Engineer: The target is a putative pterin-4-alpha-carbinolamine dehydratase from Cellvibrionales, or possibly one domain of it: MASNLLNLDCNSDYSNSEKMDSETIATHLAQISGWKLVSSNNESRIVRTFSCQNFKKAIELASKIGAEADRQDHHPSILVEWGKCTVTWWTHALGGLHLNDFIMAKKSEKLALLDT

The starting binder is a nanobody: EVQLVESGGGLVQAGGSLGLSCSASGLDISFYSMGWYRQAPGKQREFVARITSSGYTRYADTVKGRFTISRDNAKNTVYLQMNSLKPEDTAVYYCSSFNEWRGGYWGQGTLVTVSS

Predicted starting complex, target first:
């Protein structure tokens, strides 16, 4: 279930990992909400824009997501605009998506809810 | 050429302690997460401990409270202090480095044997 992702930690050992195929991505995307599948440089990524009250709140959310990224040793791109925090997850080492990206997407959702 | 060289392995009686070290050359560990993995005969390699470039630690449940990972960036070295050793801890221990953008490296391993 989607709630189980919150209890997982990212795994940085990609030695026997491959990027997810389309079917696997669709399965995991169906279990989270508000995230879009996008392609950048022929690499699949997942993106969500979180609405925030103002620029200060968007920065605060970005900082909380950044701290969790440091704890998990898996990092996103984050774009902060007035009232918006856009978070993009992908796994650079694989050139696409990995379970880690969905773990971090779910953690990002929790951090956004707690910071409202 | 990047090299990670483990040392400190050997034979120890159950309940004993052993300190491992991993010296790096050809990379500056301050830009990397550093970790320890182990592989027992007939088993898959498993995570033991990791310390991020920011200093966050994580441990496998089977070693929590008994093992301590640390790093000394000035000496370009990472350590694993193993206390209260059990026969189940017998394995080849591998040092690893990880950075999603810079890549990762593995050492050749050092054997730890815990006799009862």
């Amino acid at each position: 279930m989607a709630s189980n992702l919150l209890n997982l930690d990212c795994n940085s050992d990609y030695s026997n990992s491959e990027k997810m195929d389309s079917e696997t991505i669709a399965t995991h995307l169906a279990q989270i909400s508000g995230w879009k599948l996008v392609s950048s440089n022929n690499e699949s990524r997942i993106v969500r824009t979180f609405s925030c009250q103002n620029f200060k709140k968007a920065i605060e959310l970005a900082s909380k997501i950044g701290a969790e990224a440091d704890r998990q040793d898996h990092h996103p791109s984050i774009l902060v605009e007035w009232g918006k925090c856009t978070v993009t997850w992908w796994t650079h080492a694989l050139g696409g998506l990995h379970l880690n990206d969905f773990i971090m997407a779910k953690k990002s959702e929790k951090l956004a809810l707690l910071d409202t | 050429e990047v090299q990670l060289v483990e040392s400190g392995g050997g034979l120890v009686q159950a309940g004993g302690s052993l300190g491992l070290s991993c010296s790096a050359s050809g990379l500056d560990i301050s830009f990397y997460s550093m970790g320890w993995y182990r592989q027992a005969p007939g088993k898959q390699r498993e995570f033991v401990a990791r310390i991020t470039s920011s200093g966050y630690t994580r441990y496998a449940d089977t070693v929590k409270g008994r093992f301590t990972i640390s790093r000394d960036n000035a000496k370009n070295t990472v350590y694993l202090q193993m206390n209260s050793l059990k026969p189940e801890d017998t394995a080849v221990y591998y040092c690893s480095s990880f950075n999603e953008w810079r890549g990762g490296y593995w050492g050749q391993g050092t054997l730890v044997t815990v006799s009862s």

Where do they meet?

Analyst: The site spans the target's loop residues D9 to S15, D73 to P76 and W90, and its helical residues D70 to Q72 and H92. Numbering runs sequentially along each chain, with no antibody scheme. All structures and binding effects here are computed predictions, not measurements.

Engineer: Taking the start as the working design, what does S53D+T57I+W101Y do?

Analyst: Predicted affinity is essentially unchanged, so the working design stays. CDR2 positions 53 and 57 have no lasting target contact before or after. In CDR3, W101 lies against the target's H75 and H92, while the smaller tyrosine keeps only H92.

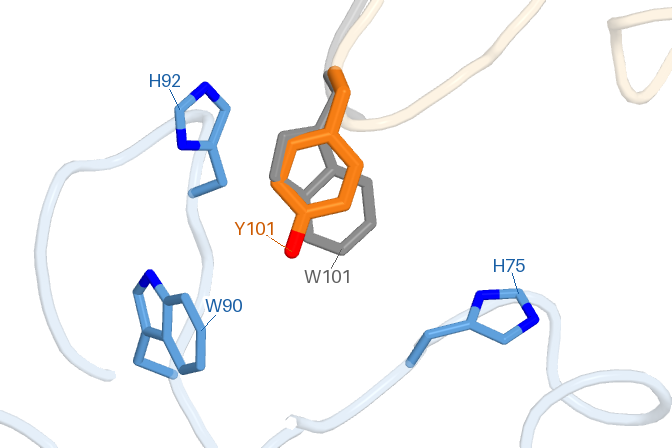
W101Y near target H75, W90 and H92, with the old side chain gray, the new one orange and target residues blue. Only one of the repeated predictions is pictured each time, with dashes for its possible hydrogen bonds; the discussion ignores those that don't recur across predictions.

Engineer: What about R50H+R58E+F98R?

Analyst: Predicted affinity is much lower, and the complex has no dependable arrangement. In CDR2, R50 was hydrogen bonding to the target's R71 backbone, and R58 formed a salt bridge with its D9. Glutamate could repel that aspartate. CDR3's F98 also gives up the ring that covered target S12, Y14 and D73, so blame is hard to assign.

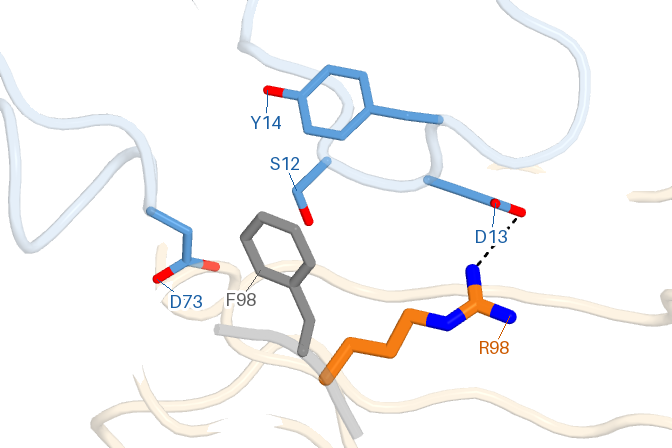
F98R beside target S12, D13, Y14 and D73.

Engineer: And T52S+F98Y+E100L?

Analyst: Predicted affinity falls steeply, with no reliable docking. CDR2's T52 rested against target D73, and CDR3's E100 hydrogen bonded to target H74 and the H92 backbone. Leucine's side chain cannot make such bonds, a plausible cost, though trimming T52 or adding a hydroxyl to F98 may also matter.

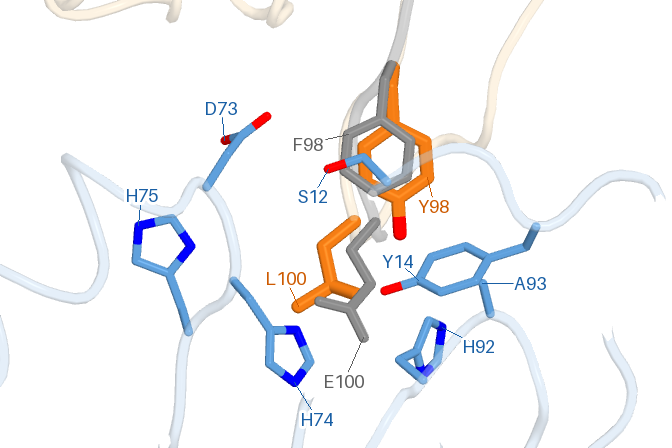
E100L+F98Y, overlaid on the earlier pose, near target D73, H74 and H92.

Engineer: How does S33A+R58L+W101Y fare?

Analyst: Predicted affinity is higher, and this becomes the working design. In CDR1, A33 trades serine's hydrogen bond to target D73 for simple packing. L58 still touches target D9 but loses arginine's salt bridge and its bonds to C10 and Q72, while Y101 keeps H92. The binder's R50 gains hydrogen bonds to the target's C10 backbone and S12, which may compensate. No single edit can claim the gain.

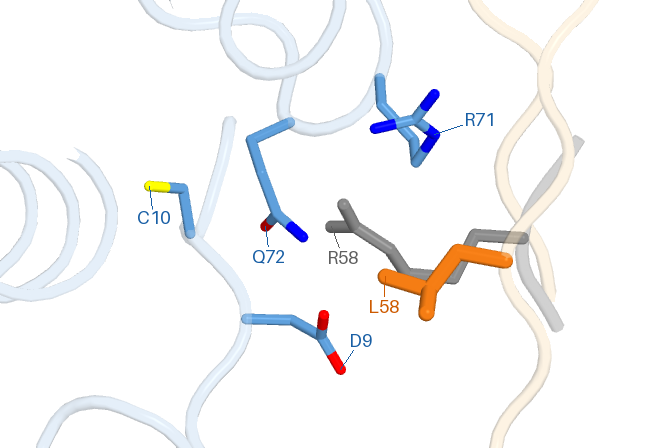
R58L with target D9, C10, R71 and Q72.

Engineer: From there, what happens with R50T+S54Y+L58Q?

Analyst: The candidate has much lower predicted affinity and no settled binding position. Threonine is probably too short to bridge the target's C10, S12 and R71 as R50 does. CDR2's S54, which hydrogen bonds to target D70 in the working design, also becomes bulky, and the leucine against D9 turns polar.

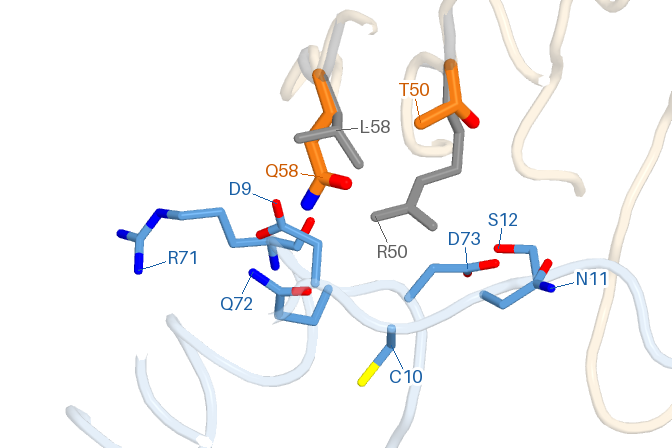
R50T+L58Q, overlaid on the earlier pose, near target D9, C10, S12 and R71.

Engineer: What does F98K+Y101D give?

Analyst: A large drop in predicted affinity, with the binder's placement uncertain. F98 was leaning on target S12 and D13, and Y101 on H92. Both rings become charged side chains, which may be costly to shield from water.

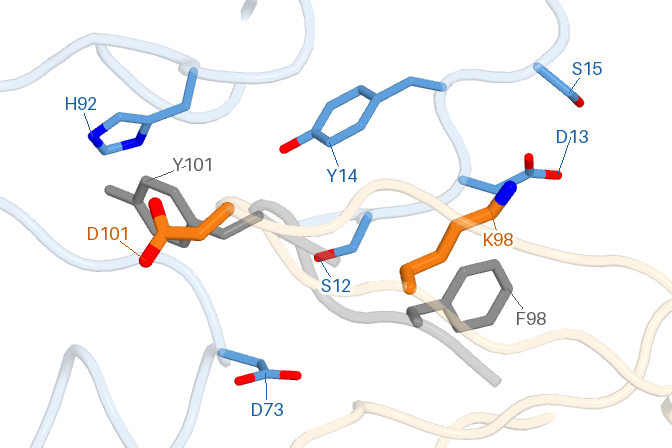
F98K+Y101D near target S12, D13 and H92.

Engineer: And R50S+S54F+Y101N?

Analyst: Predicted affinity is far lower, and no convincing complex emerges. Serine lacks R50's reach, phenylalanine cannot hydrogen bond to target D70, and asparagine removes the ring against target H92. Any of these could contribute.

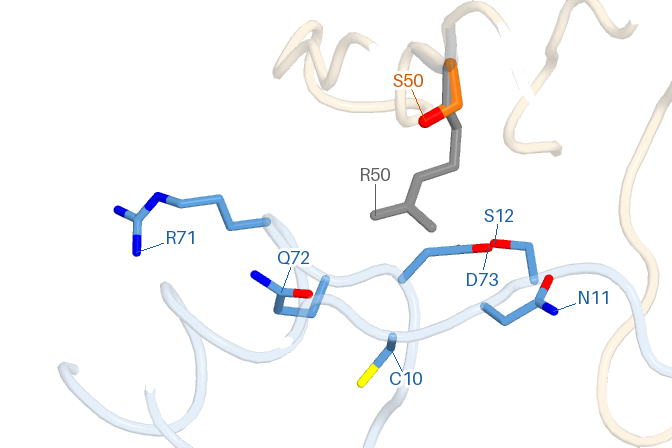
R50S, overlaid on the earlier pose, near target C10, S12 and R71.

Engineer: What about Y56A+Y101N?

Analyst: This sends predicted affinity much lower, without a trustworthy docking. CDR2's Y56 lies across the target's helical D70 and R71, and alanine offers little surface in its place. Y101 loses its ring too, so reduced packing at either spot may be responsible.

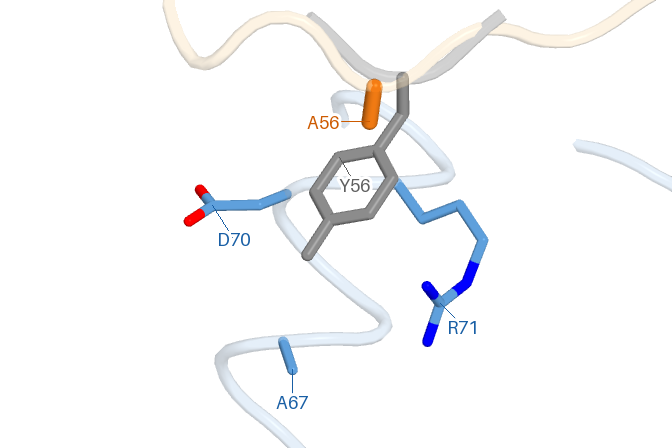
Y56A beside target A67, D70 and R71.

Engineer: How does R50L+S54D+Y56F compare?

Analyst: Its predicted affinity is far lower, and its placement is unresolved. Leucine has none of R50's side-chain hydrogen bond donors, and D54 would put a negative charge near target D70. Those look more disruptive than removing Y56's hydroxyl, but that is an inference.

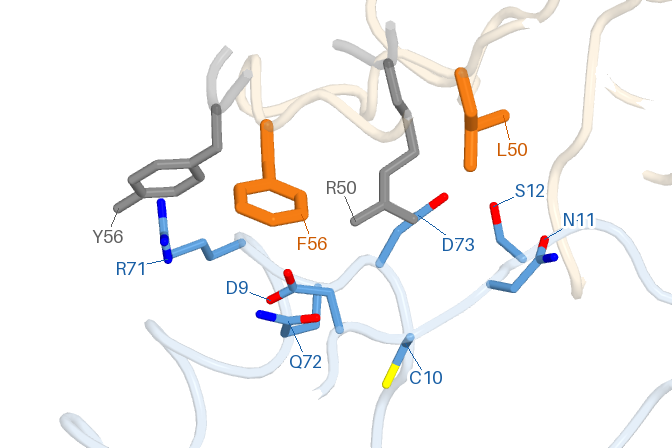
R50L+Y56F near target C10, S12, R71 and D73.

Engineer: What comes of F98L+E100N?

Analyst: Predicted affinity is much lower, although the complex still has a defined arrangement. L98 keeps contact with target S12 and D13. N100 keeps bonds to the target's H92 and A93 backbone but loses the one to H74. That loss, or the missing negative charge, may matter, though the contacts hardly explain so large a drop.

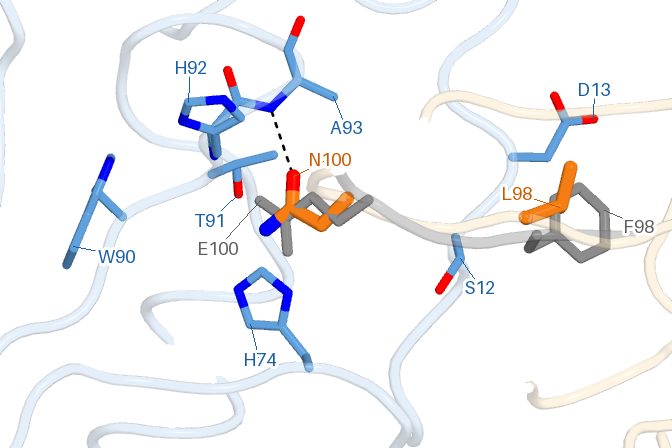
E100N+F98L among target S12, D13, H74, H92 and A93.

Engineer: And S54H+Y56A+Y101K?

Analyst: Predicted affinity drops sharply, leaving no clear binding mode. The rings against target R71 and H92 are both removed again, and a larger histidine replaces the serine bonded to D70. Their separate effects remain unknown.

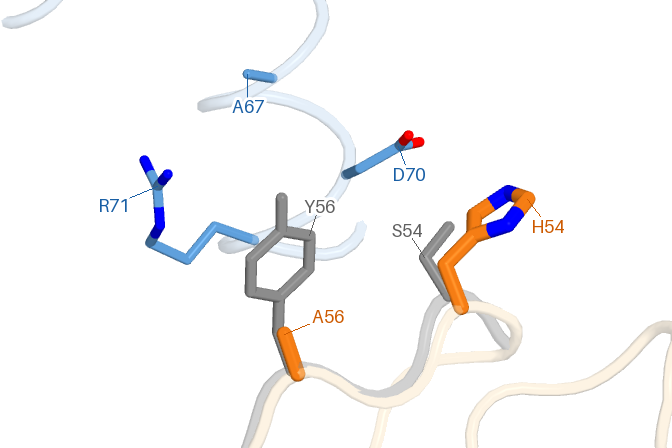
Y56A+S54H, overlaid on the earlier pose, beside target A67, D70 and R71.

Engineer: What does A33H+S54N+Y56W do?

Analyst: It makes predicted affinity much lower, with no dependable fit. All three side chains grow where the binder already touches the target: position 33 at D73, 54 at D70, and 56 at D70 and R71. Crowding is a reasonable guess.

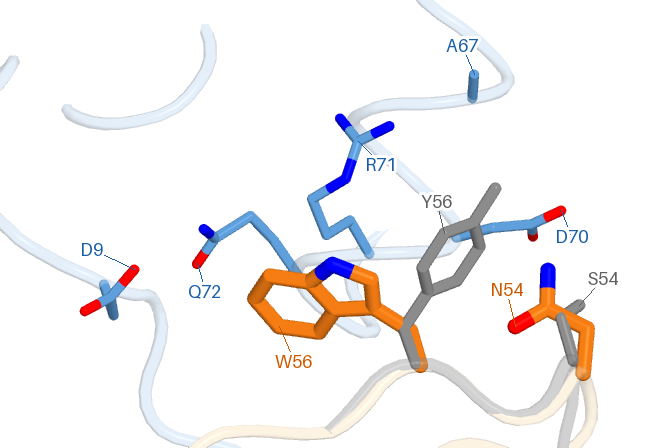
Y56W+S54N, overlaid on the earlier pose, near target D70, R71 and Q72.

Engineer: What about L58F+E100M+Y101H?

Analyst: Predicted affinity is far lower. F58 adds contact with target R71, and H101 still meets H92. M100 lies against target H74 and H75, but glutamate's hydrogen bonds to H74 and the H92 backbone are gone, as is R50's bond to target S12. Greasy contact seems a poor substitute for the carboxylate, though that edit is not isolated.

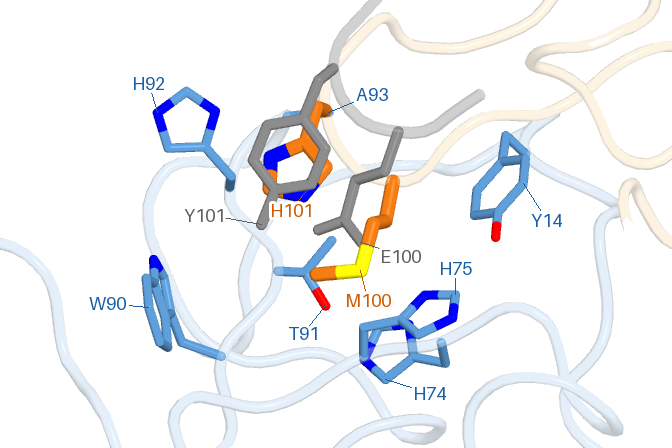
E100M+Y101H near target H74, H75, H92 and A93.

Engineer: How does S54T+F98H+E100D turn out?

Analyst: Predicted affinity rises, and all three edits enter the working design. H98 stays against target S12 and adds a hydrogen bond to D73, which phenylalanine's ring cannot make. The shorter D100 keeps the charge but leaves target H92, resting on H74 and bonding to the H75 backbone. T54 only grazes target D70, while the framework's Y37 and R45 gain bonds to target N11 and S15. The new CDR3 bonds may help, but credit belongs to the combination.

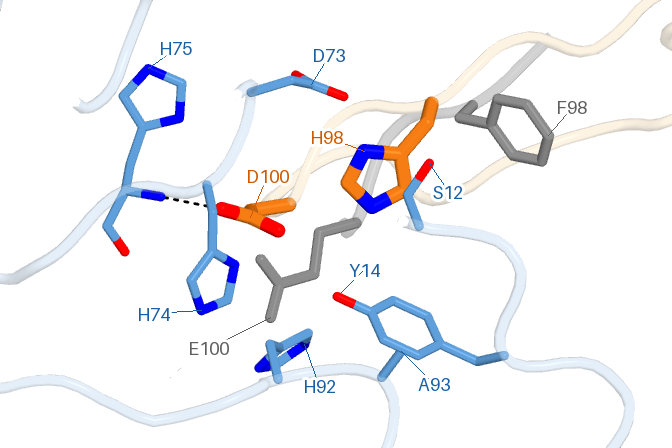
E100D+F98H among target S12, D73, H74, H75 and H92.

Engineer: What happens with S53T+T57I?

Analyst: Predicted affinity is higher, so this is now the working design. Neither position holds a lasting target contact, and Y37's bond to target N11 disappears, so contacts do not explain the gain. These beta-branched side chains might influence CDR2's shape, though T57I also appeared in the first candidate with no net benefit.

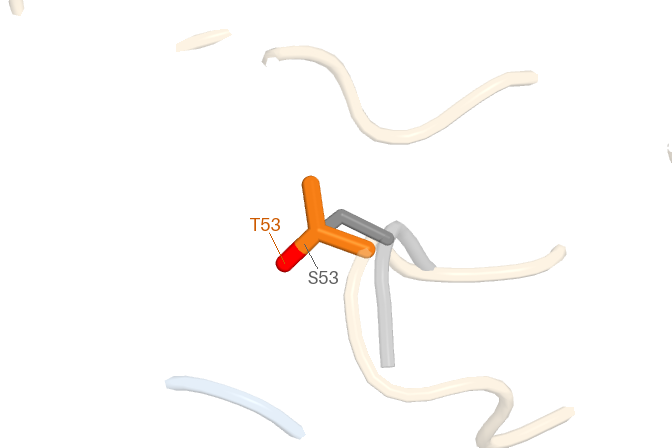
S53T, with no target residue close enough to draw.

Engineer: And R50Y+T54Y+D100L?

Analyst: Predicted affinity is much lower, and the binder finds no reliable position. The edits remove the arginine bonded to the target's C10 backbone and the aspartate now bonded to H74 and the H75 backbone. They also put a large ring where T54 touches target D70. Lost bonds and crowding could both contribute.

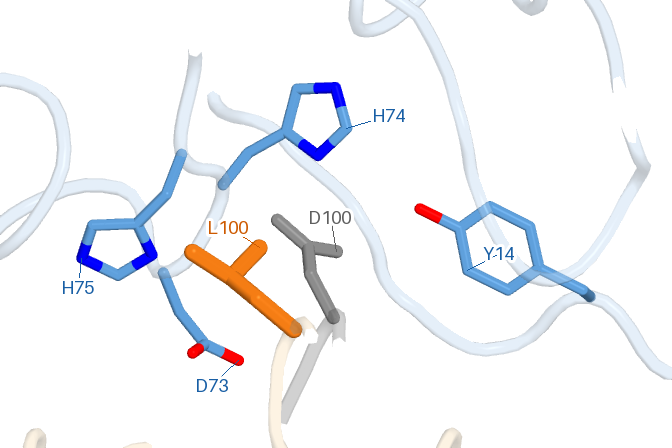
D100L, overlaid on the earlier pose, near target Y14, D73, H74 and H75.

Engineer: What does A33L+Y101S give?

Analyst: Much lower predicted affinity. Y101 by now only brushes target H75, P76 and W90, and S101 instead makes a backbone bond to A93. L33 still meets target D73, but R50 loses its contact there, H98 its bond to D73, and D100 its bond to H74. The larger leucine may displace its neighbors, or serine may let CDR3 shift.

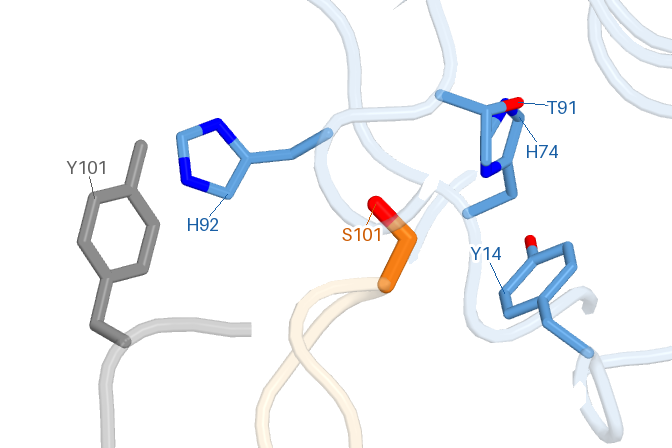
Y101S, with the old binder overlaid on the new pose, near target Y14, H74, T91 and H92.

Engineer: What about Y56F+Y101L?

Analyst: Predicted affinity is lower, so the working design stays. F56 lies against target R71 just as tyrosine did. L101 has no lasting target contact, and D100 leaves target H74 while gaining a bond to H75. Y101 may help position CDR3, but a role for Y56's hydroxyl cannot be excluded.

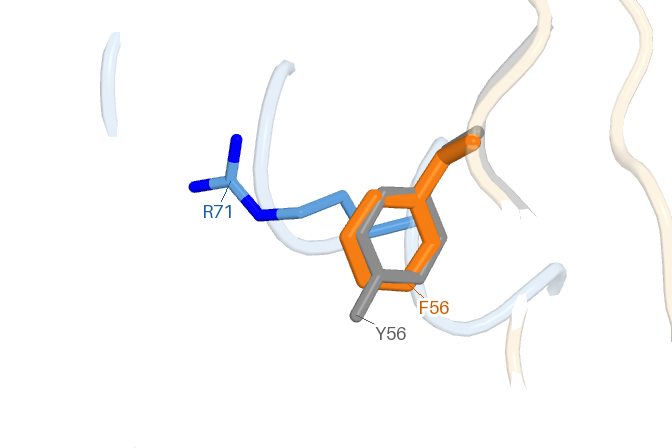
Y56F against target R71.

Engineer: Which design comes out best overall?

Analyst: The one carrying S33A+S53T+S54T+T57I+R58L+F98H+E100D+W101Y. Its predicted affinity is much higher than the start's, and its interface is modelled with confidence: EVQLVESGGGLVQAGGSLGLSCSASGLDISFYAMGWYRQAPGKQREFVARITTTGYILYADTVKGRFTISRDNAKNTVYLQMNSLKPEDTAVYYCSSHNDYRGGYWGQGTLVTVSS

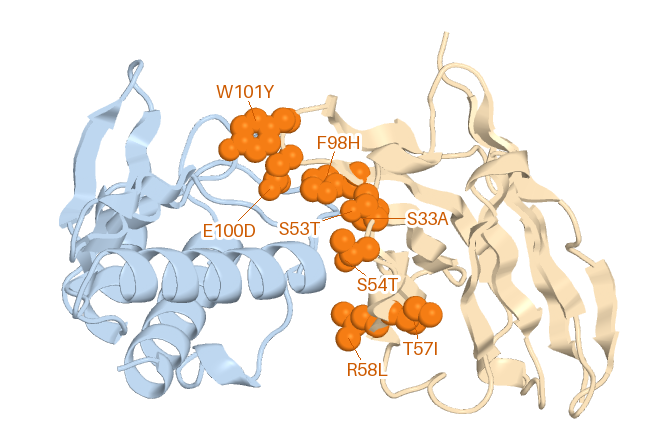
The final complex, with the target pale blue, the binder pale orange and side chains that differ from the start as orange spheres.

Engineer: So what does this target want from a binder?

Analyst: The predictions favor a largely polar interface around the target's D73, met by a small A33, a long R50 that also bonds to the C10 backbone, and a hydrogen bonding H98. They favor an acid at binder position 100, here aspartate, facing target H74 and H75. Elsewhere, a compact T54 meets target D70, Y56's ring covers R71, and L58 suffices at D9. The framework contributes too: R45 forms a salt bridge with target D13 and bonds to S15, while Y37 and W106 rest against D13.

The predictions argue against replacing R50, removing the acid at 100, adding bulk at 33 or 54, or giving up tyrosine at 56 or 101. Every candidate combines edits, so these preferences are inferences from combinations.